Client: The target is a bacterial cupin: MAHEHAQPGVVLDLNTFGGSTSTAVVKEKNFEVIRIVVEAGKPIPPHKVEGPITVQCLSGRCTFFVGEEPRELVSGSWLYLTGGTIHALESEENAILLVSILFNRTD

The starting nanobody, numbered sequentially like the target, is: QLQLVESGGGLVQAGGSLRLSCTASGSTWQMGWFRQGPGKEREFVAVIQWREGDTYYVDSVKGRFTISRDNAKNTLYLQMNSLKSEDTAVYYCAAALRPFLPMGYWGKGTRVTVSS

Consultant: The structures and binding effects here are computed, so treat them as plausible estimates rather than measurements.

Client: What happens with Y56→T and L101→E in the binder?

Consultant: The pair is predicted to weaken binding. Binder Y56 rests against target P46, H47 and I86, while L101 only grazes the target. The variant has no reliable pose, so its contacts cannot tell us which swap is responsible. The start remains the reference, our best design so far.

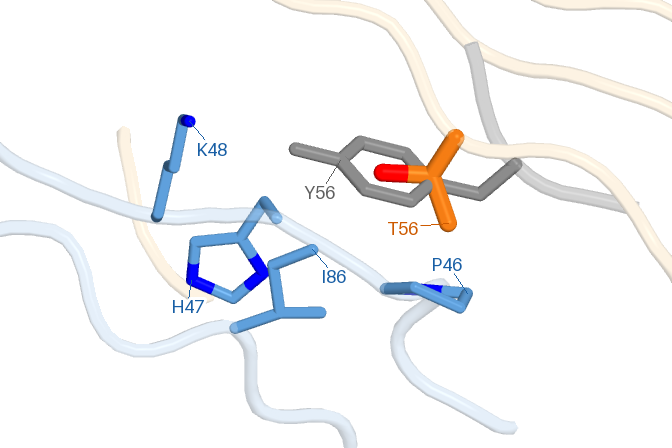
Y56→T beside target P46, H47, K48 and I86, with the old side chain gray, the new one orange and target residues blue. In every panel, a dashed line is a polar contact in that particular model; the text follows the consensus of the predictions, so the two can differ.

Client: And R98→Y with L101→E?

Consultant: This is predicted to destabilize the complex. Binder R98 forms a salt bridge with target E32, though it also lies near the like-charged target K27. Tyrosine cannot make that bridge, but the new pose is too uncertain to interpret. Neither swap is kept.

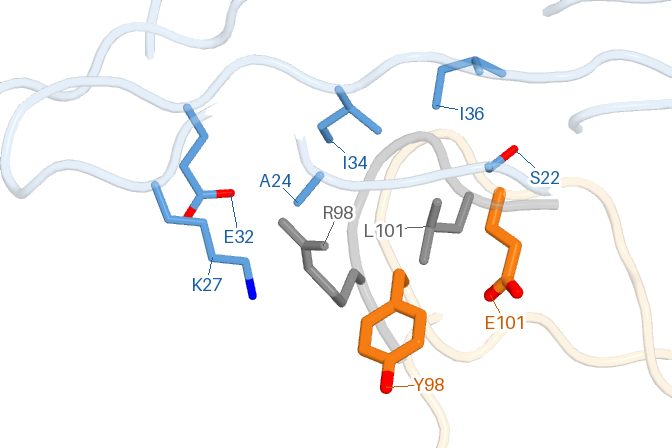
R98→Y and L101→E, with target S22, K27, E32 and I34.

Client: What about R98→K with L101→E?

Consultant: Predicted binding is essentially unchanged, so the reference stays. Binder K98 finds no lasting partner despite keeping the charge, and E101 just brushes target I44. Only position 98 differs from the previous round, so lysine appears better tolerated than tyrosine here.

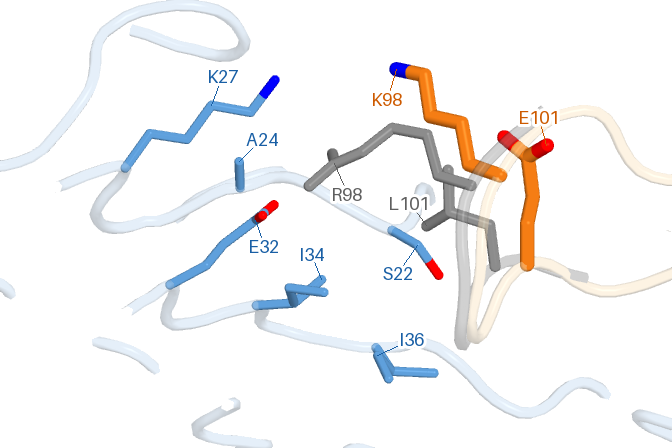
R98→K and L101→E, with target S22, K27, E32 and I34.

Client: How does Q30→I fare with L101→E?

Consultant: Together they are predicted to strengthen binding, and both enter the reference. Binder position 30 trades a hydrogen bond to the backbone of target P46 for packing against target P45. Isoleucine plausibly suits that nonpolar ring, though its effect is not isolated. Binder E101 again only brushes target I44.

Elsewhere, binder R42 gains a hydrogen bond to the backbone of target G41, and binder P102 meets target K42. Binder R98 loses its salt bridge, and binder F44 leaves target P45.

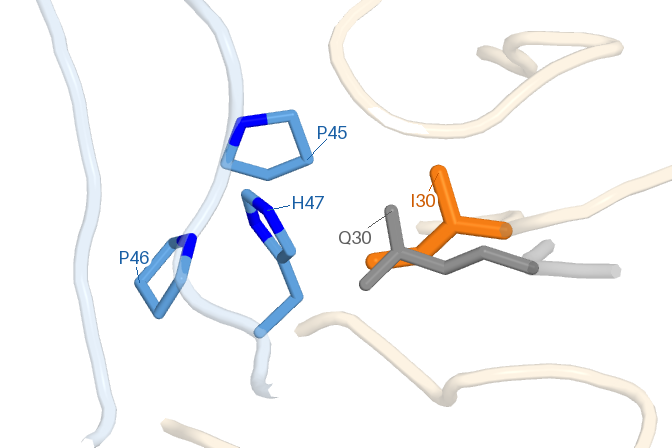
Q30→I beside target P45, P46 and H47.

Client: What does E52→M do?

Consultant: It is predicted to weaken binding and is dropped. Binder E52 has no consistent contact, and methionine scarcely reaches target K48, so it probably buries little surface. Binder R42 also loses its hydrogen bond.

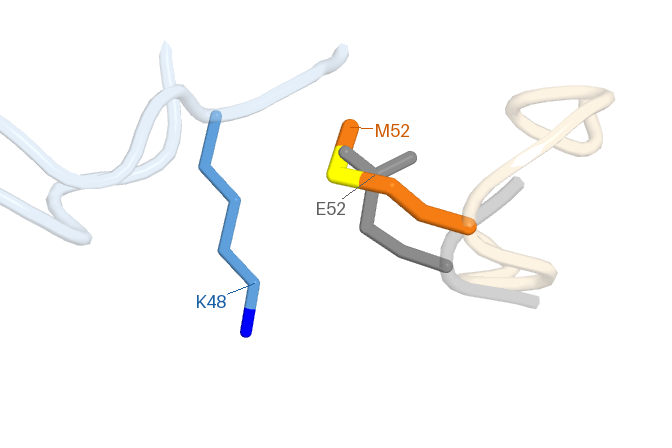
E52→M beside target K48.

Client: And F100→L?

Consultant: Leucine is predicted to stabilize the complex and is carried forward. Binder F100 sits against a largely hydrophobic patch of target I36, V49, I53, H87, V99 and I101. Leucine keeps the last three and adds target H47. Meanwhile, binder F44 regains target P45 and binder P102 reaches target I36, so the smaller side chain may let other residues settle closer.

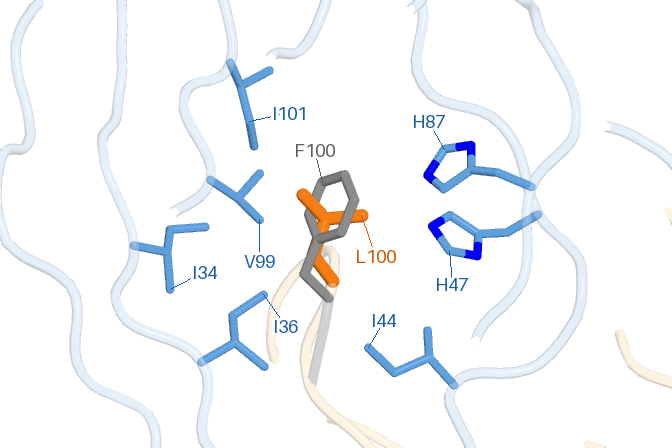
F100→L among target I36, H47, H87, V99 and I101.

Client: What comes of L100→M with M103→G?

Consultant: They are predicted to destabilize the complex severely, and both are discarded. Binder M103 lies against target P45 and shares a backbone-to-backbone hydrogen bond with target P43; glycine holds neither. Binder M100 keeps target V99 but exchanges target H47, H87 and I101 for I36 and I44. Glycine's flexibility may loosen the binder loop, although either swap could contribute.

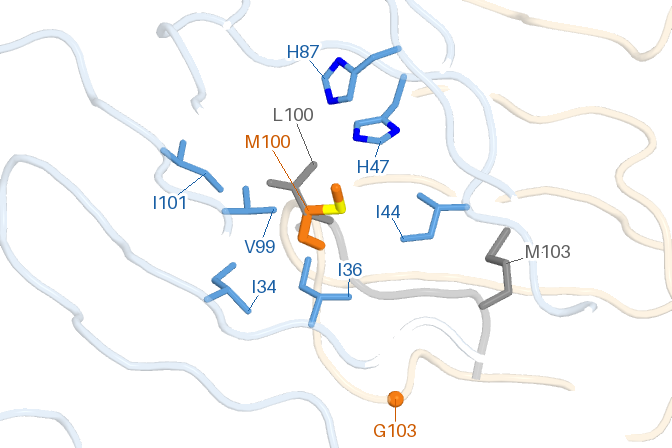
L100→M and M103→G, with target I36, I44, H47, H87, V99 and I101.

Client: How about P102→Y?

Consultant: Binding is predicted to weaken, so proline stays. It nestles against target I36 and I44, whereas tyrosine lies against target V37, E39 and K42 and hydrogen-bonds to that E39. Binder F44 loses target P45, and the salt bridge from binder D54 to target K48 breaks. Proline's rigidity and nonpolar fit may be worth more than the new bond.

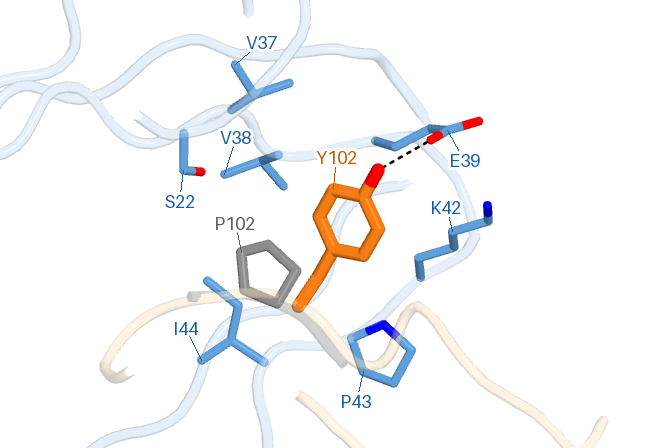
P102→Y near target V37, E39, K42 and I44.

Client: And M103→F?

Consultant: This swap is predicted to destabilize the complex and is not kept. Phenylalanine still touches target P45, but the backbone hydrogen bond to target P43 disappears, as does a salt bridge from binder K62 to target E68. Perhaps the bulky ring cannot pack while leaving the backbone where methionine does.

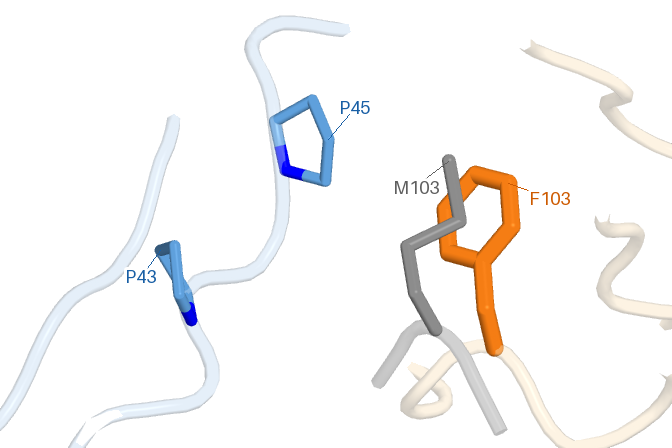
M103→F beside target P43 and P45.

Client: What happens with W29→G and L100→Y?

Consultant: The combination is predicted to strengthen binding and becomes the reference. Binder Y100 packs against target I34, H47 and I101 and hydrogen-bonds to target E32. Tyrosine seems suited to a nonpolar patch with an acidic edge. Binder G29 gives up tryptophan's contact with target H47, but binder P99 now touches that histidine, and binder R98 recovers its salt bridge. The credit belongs to the pair.

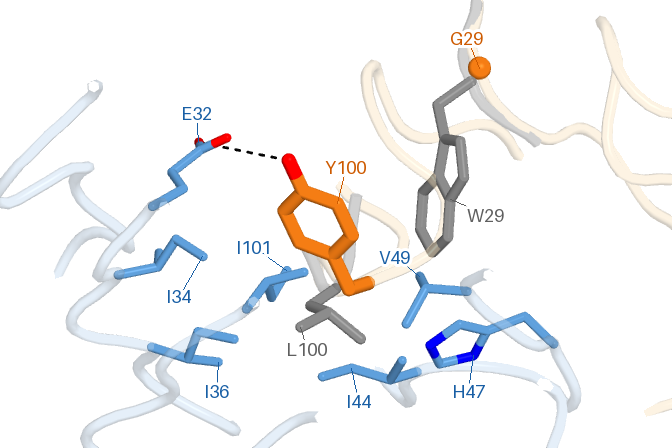
L100→Y and W29→G, with target E32, I34, H47 and I101.

Client: What about I30→T with P102→Y?

Consultant: That is predicted to weaken binding sharply, leaving the reference as it is. Binder I30 now only skims target P45, P46 and H47, and threonine skims just the first. Binder Y102 keeps target K42 and I44 but loses target I36. The pose shifts: binder Q49 loses its packing on target H47 and its hydrogen bond to the backbone of target K48, and binder D54 loses its salt bridge. New contacts between binder D59 and target E68 apparently do not compensate.

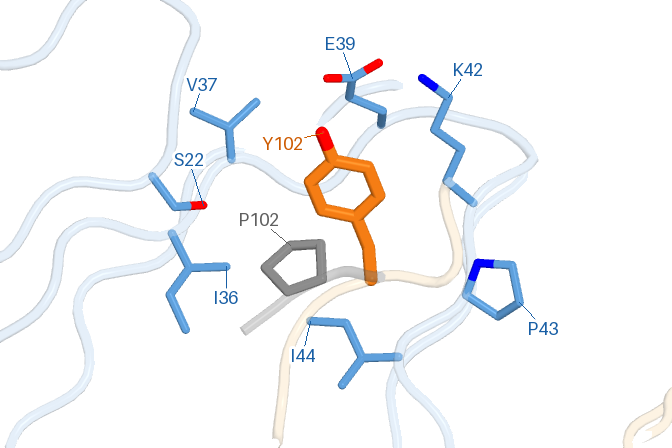
P102→Y near target I36, K42, P43 and I44.

Client: And Q49→Y with Y100→L?

Consultant: These are predicted to destabilize the complex, and neither carries forward. Binder Y49 still touches target H47, but its hydrogen bonding moves from the backbone of target K48 to that of P45 and P46. Binder L100 retains only target H47, and the salt bridges from binder D54 and K62 vanish. Leucine packed more widely in an earlier round, so its fit seems to depend on its surroundings.

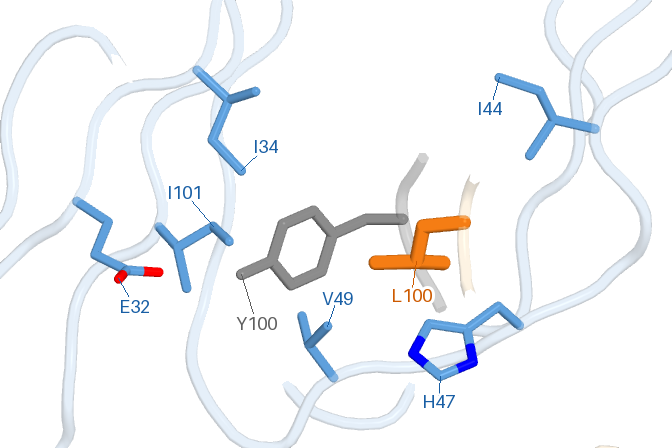
Y100→L among target E32, I34, H47 and I101.

Client: How do I30→V and R98→K fare?

Consultant: They are predicted to weaken binding and are set aside. Binder V30 grazes only target P45, while binder K98 lacks arginine's bridge to target E32. Binder Q49 and D54 also lose their hold on target H47 and K48. Even conservative swaps can apparently disturb contacts elsewhere.

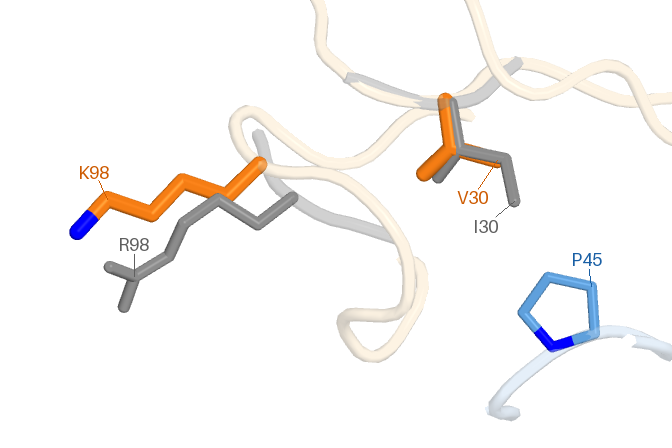
R98→K and I30→V with target P45, the old binder laid onto the new pose.

Client: What does Y56→T do alone?

Consultant: It is predicted to destabilize the complex, so tyrosine stays. The ring spans target P46, H47 and I86, while threonine reaches only P46. The salt bridges from binder D54 and K62 also go, suggesting that the ring helps seat this part of the nanobody.

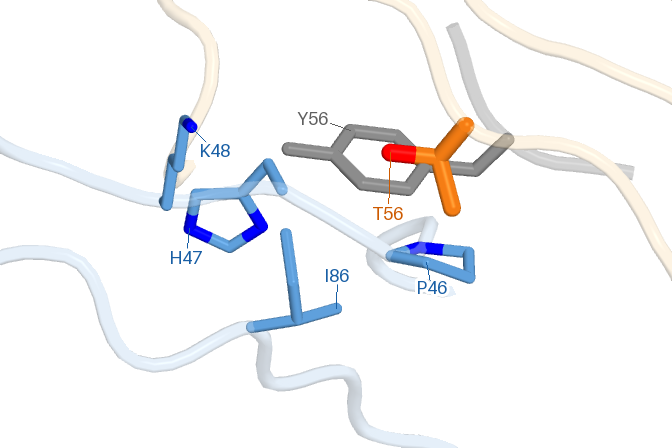
Y56→T beside target P46, H47, K48 and I86.

Client: And Y56→W with Y100→F?

Consultant: Weaker binding is predicted, and the reference holds. Binder W56 keeps tyrosine's partners and adds target K48, though binder Q49 stops packing on target H47. Binder F100 preserves the ring contacts but lacks the hydroxyl that bonds to target E32. That missing bond or crowding by tryptophan could explain the result.

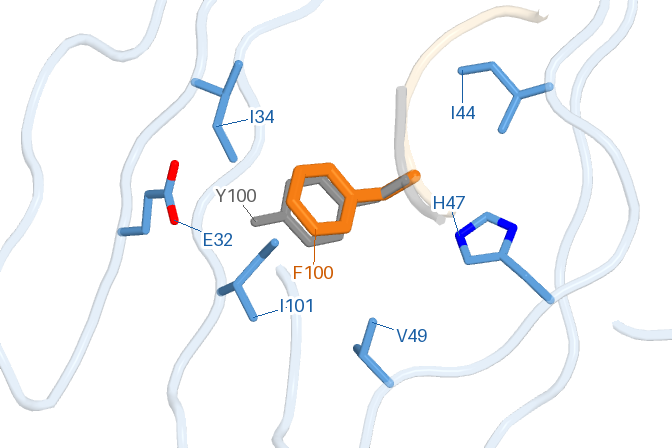
Y100→F among target E32, I34, H47 and I101.

Client: What about Y100→R with P102→A?

Consultant: The pair is predicted to destabilize the complex and is dropped. Arginine could in principle pair with target E32, yet binder R100 contacts only target H47. Binder A102 loses target I36, and the contacts of binder Q49 and D54 with target H47 and K48 break. Reduced nonpolar packing is a likely contributor.

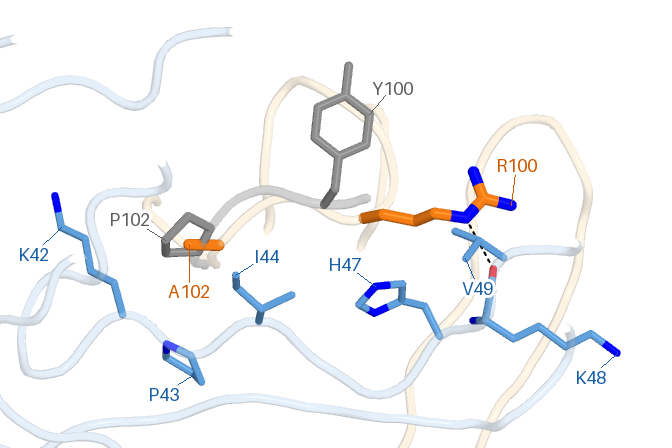
Y100→R and P102→A with target K42, I44, H47 and K48, the old binder laid onto the new pose.

Client: And R98→L with E101→Y?

Consultant: This round is predicted to stabilize the complex, and both swaps are kept. Binder E101 merely skims target I44 and P45, whereas tyrosine rests against target S22 and I34. Binder L98 has no persistent contact, shedding both the bridge to target E32 and the like-charge approach to target K27. Added packing and reduced repulsion may each help, but their effects cannot be separated.

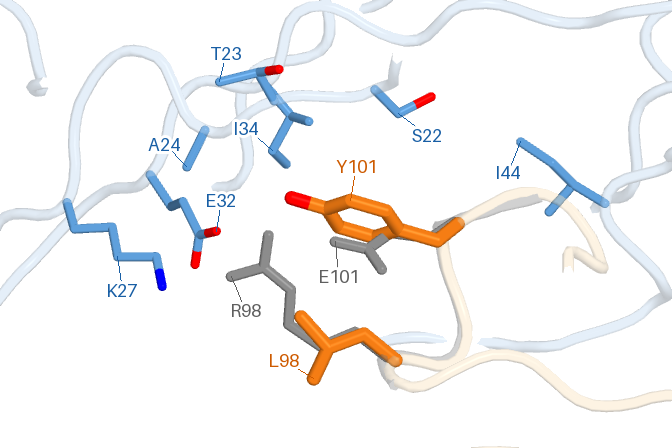
E101→Y and R98→L, with target S22, K27, E32, I34 and I44.

Client: Which design comes out best overall?

Consultant: The one carrying W29→G, Q30→I, R98→L, F100→Y and L101→Y relative to the start: QLQLVESGGGLVQAGGSLRLSCTASGSTGIMGWFRQGPGKEREFVAVIQWREGDTYYVDSVKGRFTISRDNAKNTLYLQMNSLKSEDTAVYYCAAALLPYYPMGYWGKGTRVTVSS

It is predicted to bind far more strongly than the starting nanobody, with a confidently modelled interface.

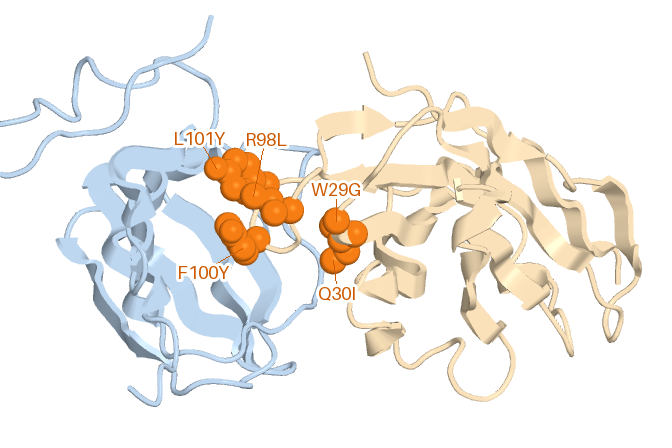
The whole final complex, with the target pale blue, the binder pale orange and side chains that differ from the start as orange spheres.

Client: So what does this target want from a binder?

Consultant: The predictions favor a close hold on the target loop from P43 to K48. Nonpolar binder residues I30, F34, F44, V47, M103 and W106 cover its prolines, helped by the ring of Y56. Polar anchors complete the fit: binder M103 bonds to the backbone of target P43, Q49 to the backbone of target K48, and D54 pairs with that lysine's charge. Nearby, binder K62 bridges to target E68.

They also favor covering the target's hydrophobic strands with binder Y100, which reaches target E32 too, an aromatic Y101 and a compact P102. The support for I30, Y100 and Y101 comes from paired swaps. Binder W29 and the R98 salt bridge appear dispensable in those combinations.

The predictions argue against shrinking binder Y56 to threonine, putting methionine at the peripheral position 52, or placing bulky rings at 102 or 103. Above all, they disfavor gaining a local contact at the cost of the anchors on target P43 and K48.